Client: An arginine on one strand of my target, a bacterial RES domain-containing protein, sits among the loops where a 72-residue minibinder docks.

Target: MSQTLWRIGTDAKAYTADDMSGTGAKLSGGRWNEVGVAVVYAATSRALACLETLVHLNAGGLPLNRFLVEIEVPPDIWTAASVADPATLDIGWDAEPAGRVSISFGSNWVSGNHSALLLVPSIVVPEEWNVLINPAHPDAGRISARKVRKWLYDPRLDRKSGP

Starting binder: SEEEEEREFQELLPASNRLLAAGDLDRVHVGSYNQPGDPQIYEVQAGDHYSEVSKERYEAMKRAYDEAKAAQ

In silico complex, binder last:
């Protein structure tokens, strides 16, 4: 059975919201990747994808340049996914800001290139999974992405509109 | 493109100035955010005009927005 993953992406200067090259993460680094290491971040549900964007808001209300991206994973690729099990991850994987444990784990998985996908725990909802996609893996070309629609945040999610 | 972005900003800035001077803050958005898999992004909207901007332009427009809000 195929697996659908979700990302709320942005149309940036260097790439579109449905980019599968991992350029955004390569430029910025992230919890699971060093700067310079290309990887795509996705979530197992639309709600989780949304929540991941909300915990990173800085100032000025809710983002305007966002799209819901559907990512389709063939069943054999999904079944072959690596899993970063929270029960076996070293202490510190969930550090804030992100620390060496998670950054090295994800970067080593990319360089090892043994699977197209790595399931990682969400620090926001630890019972749920985010999924990393390695664009350099031979199977990455069989994973497709498309913009489904513009993502419009509910105004009640705006921290500035509180009492 | 950089030329298209510059044109968009040169239309956006006067619109923002007019809306802020009129106290119509609900039509001006000056935001900064990032997310997993993206670098920091700075964006502004004024009425129907939208532009992703440099950090320097964001900071200037954020100051103008905050000053207009404080004056209300």
């Amino acid at each position: 059975m195929s697996q659908t993953l979700w990302r709320i992406g942005t149309d940036a200067k260097a790439y579109t919201a449905d980019d599968m090259s991992g350029t955004g993460a390569k430029l910025s680094g992230g919890r699971w990747n060093e700067v310079g290491v290309a990887v795509v971040y996705a979530a197992t549900s639309r709600a989780l994808a949304c929540l991941e964007t909300l915990v990173h808001l800085n100032a000025g209300g809710l983002p305007l340049n966002r799209f819901l991206v559907e990512i389709e994973v063939p069943p054999d690729i999904w079944t072959a996914a690596s899993v970063a099990d929270p029960a076996t991850l070293d202490i510190g994987w969930d550090a804030e800001p992100a620390g060496r444990v998670s950054i090295s784990f994800g970067s080593n998985w990319v360089s090892g290139n043994h699977s197209a996908l790595l399931l990682v725990p969400s620090i926001v909802v630890p019972e749920e999974w985010n999924v990393l996609i390695n664009p350099a893996h031979p199977d990455a070309g069989r994973i497709s992405a498309r913009k489904v629609r513009k993502w419009l945040y509910d105004p009640r999610l705006d921290r500035k509109s509180g009492p | 493109s950089e030329e298209e972005e510059e044109r968009e900003f040169q239309e956006l800035l006067p619109a923002s100035n007019r809306l802020l001077a009129a106290g119509d803050l609900d039509r001006v958005h000056v935001g900064s955010y990032n997310q997993p898999g993206d670098p920091q992004i700075y964006e502004v909207q004024a009425g129907d005009h939208y532009s992703e901007v440099s950090k320097e332009r964001y900071e200037a427009m954020k100051r103008a927005y905050d000053e207009a809000k404080a004056a209300q």

Consultant: That is the target's Arg7, which meets the binder loop running from Gln35 to Gln40. Nearby, binder strands lie along the target loop from Leu57 to Arg66. Every structure and outcome here is computed, and none has been measured.

Client: What do the binder swaps Pro36Asp and Asp38Ala do together?

Consultant: They are predicted to be very harmful. Pro36 rests against the target's Tyr41, Glu52 and His56 and bonds to its Arg7 through the backbone; aspartate keeps only Tyr41. Ala38 loses the salt bridge to Arg7 and the hydrogen bond to target Tyr15. Either loss could matter, and the starting design remains the current lead.

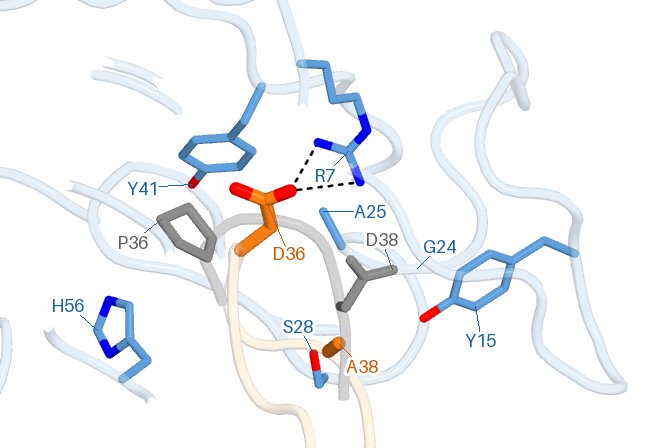
Pro36Asp and Asp38Ala near target Arg7, Tyr15 and Tyr41, with old side chains gray, new ones orange and target residues blue. In every panel, a dashed line is a polar contact in that particular model; a bond that most other predictions lack is treated as absent in the text.

Client: And Gln40His, in the same loop?

Consultant: That swap is predicted to be harmful. Histidine keeps the hydrogen bond to target Asn58, while binder Pro39 trades target Ser28 for Tyr15. The stiffer ring may nudge the loop, but the contacts offer no clear explanation.

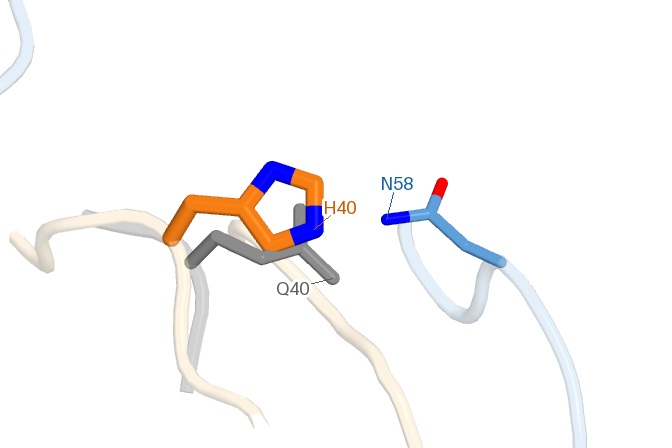
Gln40His beside target Asn58.

Client: What about Lys55Arg, on the second helix?

Consultant: It is predicted to be harmless, with no real change. Both side chains are positive and neither holds a lasting contact with the target. The current lead keeps its lysine.

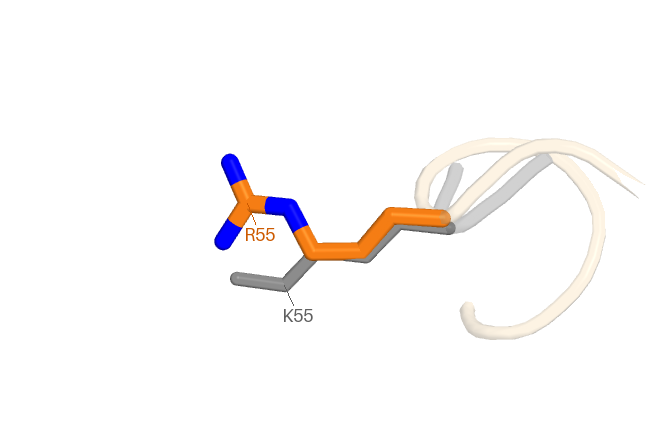
Lys55Arg, with no target residue close enough to draw.

Client: Next, Gly31His with Pro36Ile?

Consultant: This mutant is predicted to be severely damaging, and it has no reliable docked position. Gly31, on the first strand, only grazes the target's Ala59 and Gly60, where histidine may lack room. Isoleucine gives up the ring that probably shapes the loop at position 36. I can't separate the two effects.

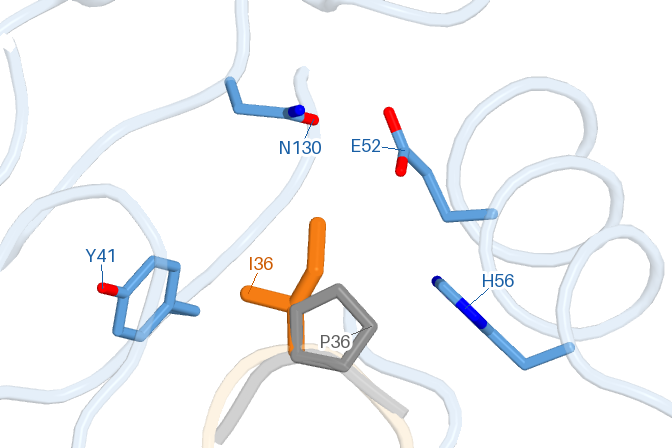
Pro36Ile with target Tyr41, Glu52, His56 and Asn130.

Client: How do His29Asp, Asn34His and Glu43Tyr fare?

Consultant: Together they are predicted to be very harmful, leaving the binder's placement uncertain. In the current lead, His29 leans on the target's Gly61 and Leu64, Asn34 skims its His56, and Glu43 bonds to the Leu64 backbone. Disturbing both strands beside that leucine may be too much, though no single swap can be blamed.

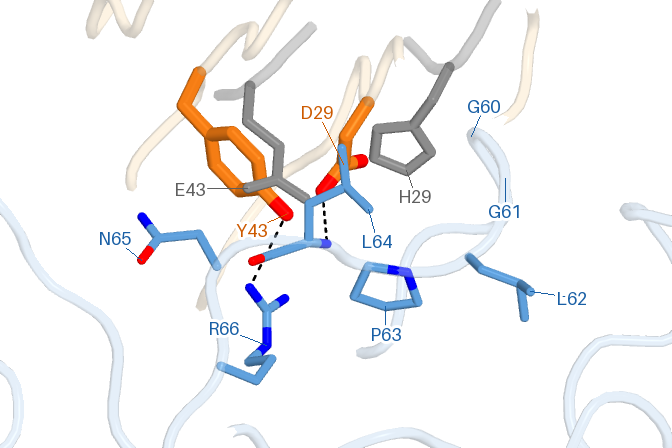
His29Asp and Glu43Tyr along the target loop from Gly60 to Arg66.

Client: What happens with Glu52Arg, on the third strand?

Consultant: It is predicted to be helpful and becomes the current lead. Glutamate lies against target Lys13, whereas arginine hydrogen-bonds to target Thr10 and the backbone of Asp11. A long hydrogen-bond donor seems to suit this loop. Elsewhere, binder Asn34 and Gln35 gain bonds to target His56 and Arg66 respectively, while Asp38 loses its backbone bond to target Ser28.

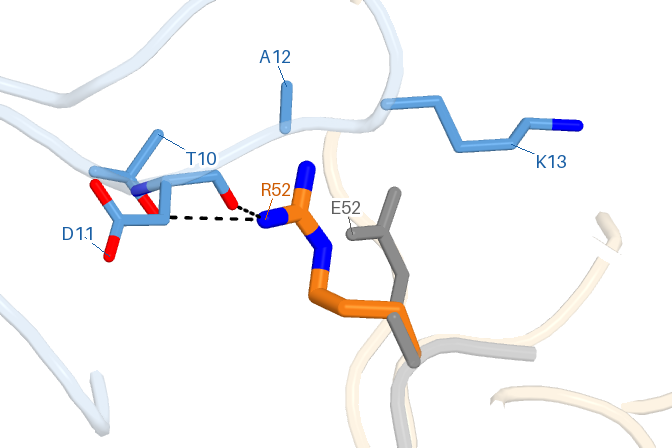
Glu52Arg beside target Thr10, Asp11, Ala12 and Lys13.

Client: And Tyr65Ile, on the second helix?

Consultant: That is predicted to be severely damaging, with no dependable docking. Tyr65 only brushes target Lys160, so its contacts don't explain the result. Perhaps the aromatic ring supports the binder's own fold.

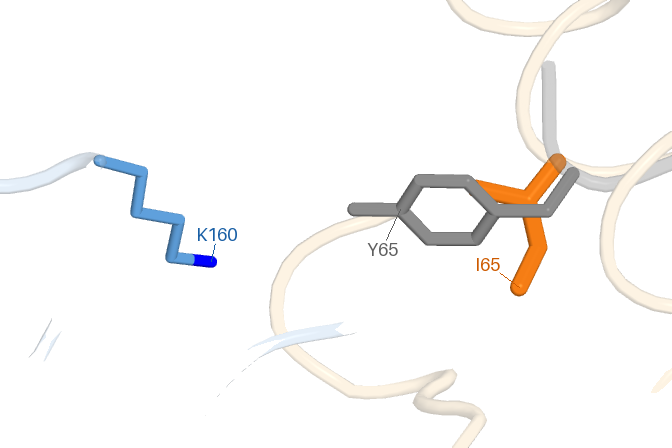
Tyr65Ile, overlaid on the earlier design's pose, near target Lys160.

Client: What of Pro14Ala with Lys62Arg?

Consultant: The pair is predicted to be advantageous, so both swaps join the current lead. Position 14 has no persistent target contact either way. Lys62 grazes target Ala59, arginine also skims Gly60, and binder Asp38 regains its bond to target Ser28. Such small changes explain little. Replacing proline may steady the first helix, but neither swap is tested alone.

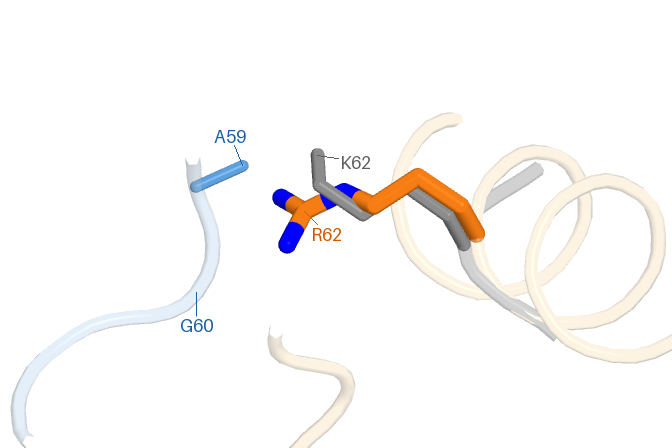
Lys62Arg near target Ala59 and Gly60.

Client: Back in the loop, how about Gln35Phe and Pro39Gly?

Consultant: They are predicted to be very harmful. Gln35 hydrogen-bonds to the target's Ile8 backbone and Arg66; phenylalanine touches Ile8 and Thr53 but has no polar tip for those bonds. Pro39 nestles against the target's Gly24, Leu27 and Ser28, while glycine hardly reaches Ser28 and probably loosens the loop. Binder Tyr33 also loses its bonds to the target backbone.

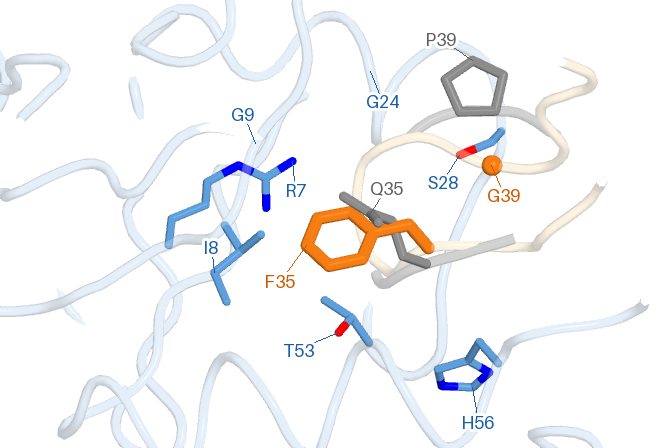
Gln35Phe and Pro39Gly with target Ile8, Gly24, Ser28 and Thr53.

Client: Then Ser32Pro with Arg52Ile?

Consultant: This combination is predicted to be heavily damaging, and the binder shifts on the target. Ser32 pairs backbone to backbone with the target's Asn58 and Ala59. Proline, lacking an amide hydrogen, keeps a backbone bond to Asn58 but loses Ala59. Ile52 meets target Ala12 and forfeits the bonds to Thr10 and Asp11. Both sites plausibly need hydrogen-bond donors.

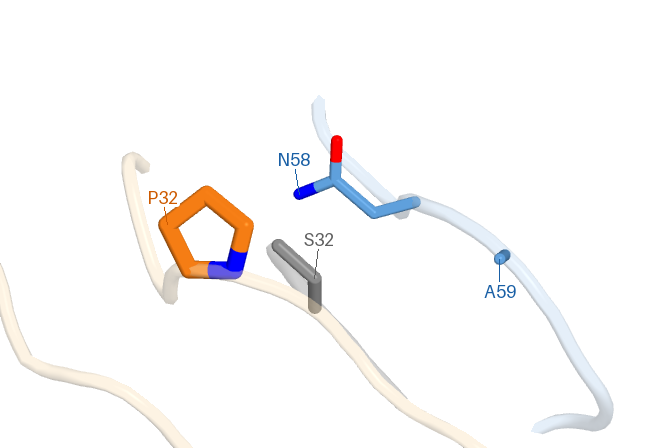
Ser32Pro beside target Asn58 and Ala59.

Client: What about Ser32Asp, Asp38Ala and Arg62Glu?

Consultant: Those are predicted to be very harmful, and no trustworthy complex emerges. Alanine again removes the charge that pairs with target Arg7. The other swaps put acids where the current lead approaches the target's Asn58 to Gly60, and backbone carbonyls there might repel them. Each one's share is unknown.

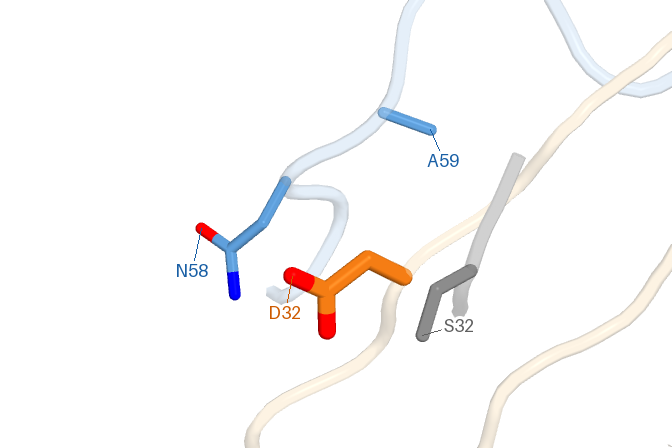
Ser32Asp with target Asn58 and Ala59.

Client: How does the mutant with His29Gln, Ser51Ala and Arg52Gln do?

Consultant: It is predicted to be helpful, and all three swaps carry into the current lead. His29 bonds to the target's Gly60 backbone and touches Leu64. Gln29 keeps both, adds a bond to the Leu62 backbone and lies along Gly60 and Gly61; a flexible amide may fit that exposed backbone better. Gln52 preserves the bonds to target Thr10 and Asp11, suggesting they need no positive charge. Position 51 stays off the interface. The credit belongs to the group.

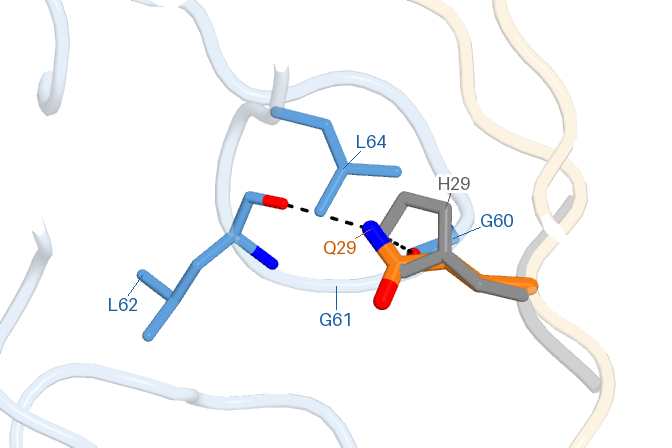
His29Gln with target Gly60, Gly61, Leu62 and Leu64.

Client: And Tyr33Trp, on the first strand?

Consultant: The swap is predicted to be damaging. Tryptophan keeps the target's Leu57 and Pro63 and reaches Thr10 and Arg66, but loses tyrosine's hydrogen bonds to the Gly61 and Leu62 backbone. Binder Gln35 also lets go of Arg66. Extra bulk seems a poor trade for a well-placed hydroxyl.

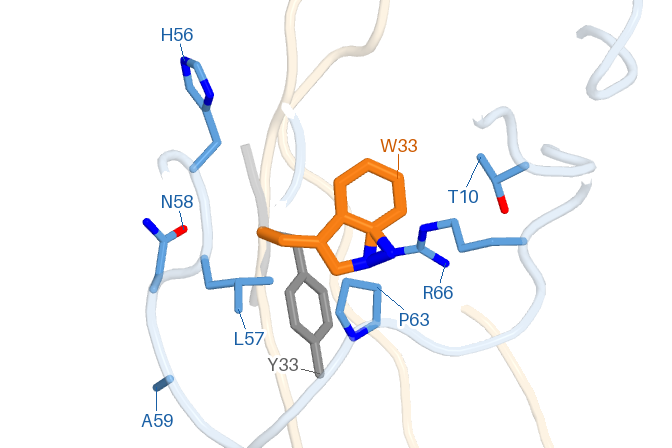
Tyr33Trp among target Thr10, Leu57, Pro63 and Arg66.

Client: What do Gln29Ser, Asn34Asp and Glu43Gln do?

Consultant: That trio is predicted to be very harmful. Serine appears too short for glutamine's bonds to the target's Gly60 and Leu62. Gln43 still holds target Leu64, but its salt bridge with Arg66 becomes a neutral hydrogen bond. Asp34 gains bonds to target His56 and Asn58, which don't rescue the mutant.

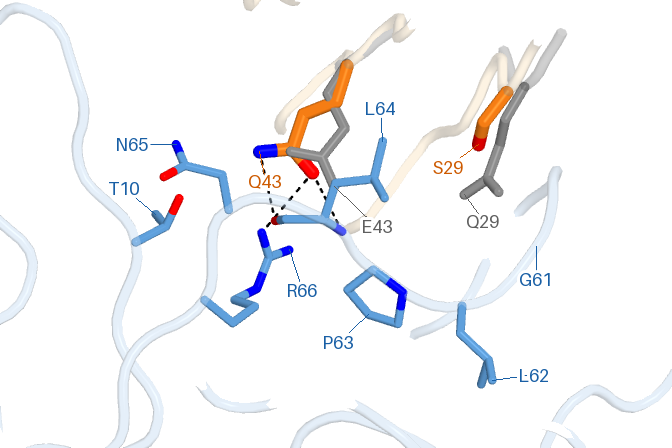
Glu43Gln and Gln29Ser with target Leu62, Leu64 and Arg66.

Client: How about Gln45Glu, Tyr50Asn and Gln52Arg?

Consultant: Severe damage is predicted. Tyr50 covers the target's Leu64 and Asn65 and bonds to the latter, whereas asparagine scarcely reaches Leu64. Position 45 only skims that leucine either way. Arg52 keeps glutamine's bonds but sits near the like charge of target Arg66. Since arginine served in an earlier lead, I suspect the lost ring more, without proof.

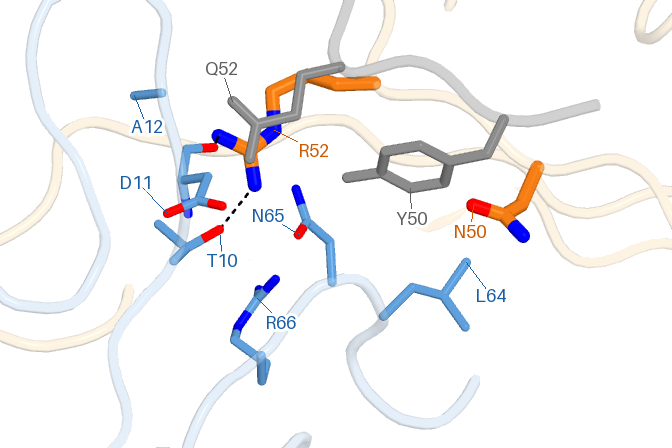
Gln52Arg and Tyr50Asn with target Thr10, Asp11, Leu64, Asn65 and Arg66.

Client: And Gln29Asn with Gln35Asp?

Consultant: They are predicted to be harmful. Asn29 bonds to the target's Gly61 and Leu62 backbone but loses Gly60 and Leu64. Asp35 forms a salt bridge with target Arg66 yet drops the Ile8 bond, and binder Gly37 loses its bond to target Arg7. Glutamine's reach may matter at either position.

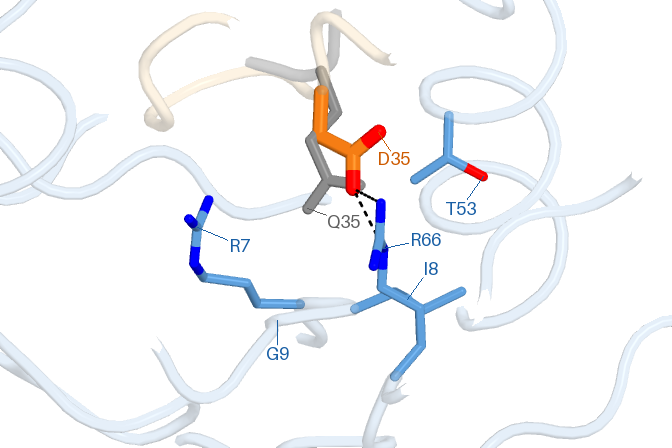
Gln35Asp with target Arg7, Ile8, Thr53 and Arg66.

Client: Which design comes out best overall?

Consultant: The current lead, which differs from the start by Pro14Ala, His29Gln, Ser51Ala, Glu52Gln and Lys62Arg. It is predicted to be far better than the starting binder, with a confidently modelled interface.

Final binder: SEEEEEREFQELLAASNRLLAAGDLDRVQVGSYNQPGDPQIYEVQAGDHYAQVSKERYEAMRRAYDEAKAAQ

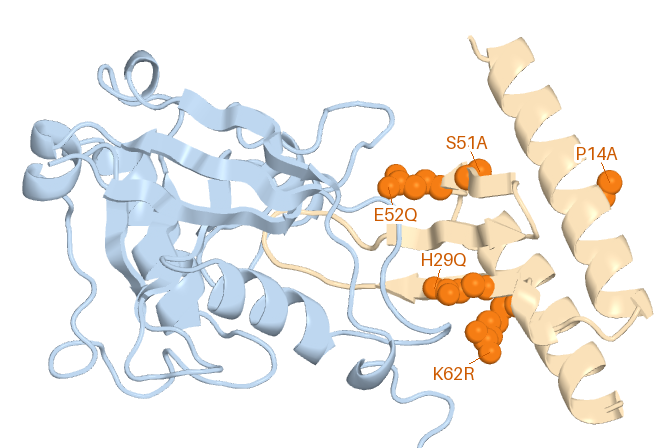
The whole final complex, with the target pale blue, the binder pale orange and side chains that differ from the start as orange spheres.

Client: So what does this target want from a binder?

Consultant: The predictions favor a firm loop around the target's Arg7, with binder Asp38 supplying the opposite charge, Pro36 and Pro39 fitting the surface, and glutamines at 35 and 40 making hydrogen bonds.

Along the target's Asn58 to Arg66 loop, they favor Ser32 for backbone pairing, Gln29 and Tyr33 for bonds to exposed backbone, acidic Glu43 for Arg66, and aromatic Tyr50 over Leu64. Binder position 52 suits a long donor, glutamine or arginine, facing target Thr10 and Asp11.

They disfavor removing the loop prolines or Asp38, shortening Gln29 or Gln35, and putting proline or an acid at 32, though that evidence comes from combined swaps. Single swaps argue against tryptophan at 33, histidine at 40 and isoleucine in place of Tyr65, even though that tyrosine hardly meets the target.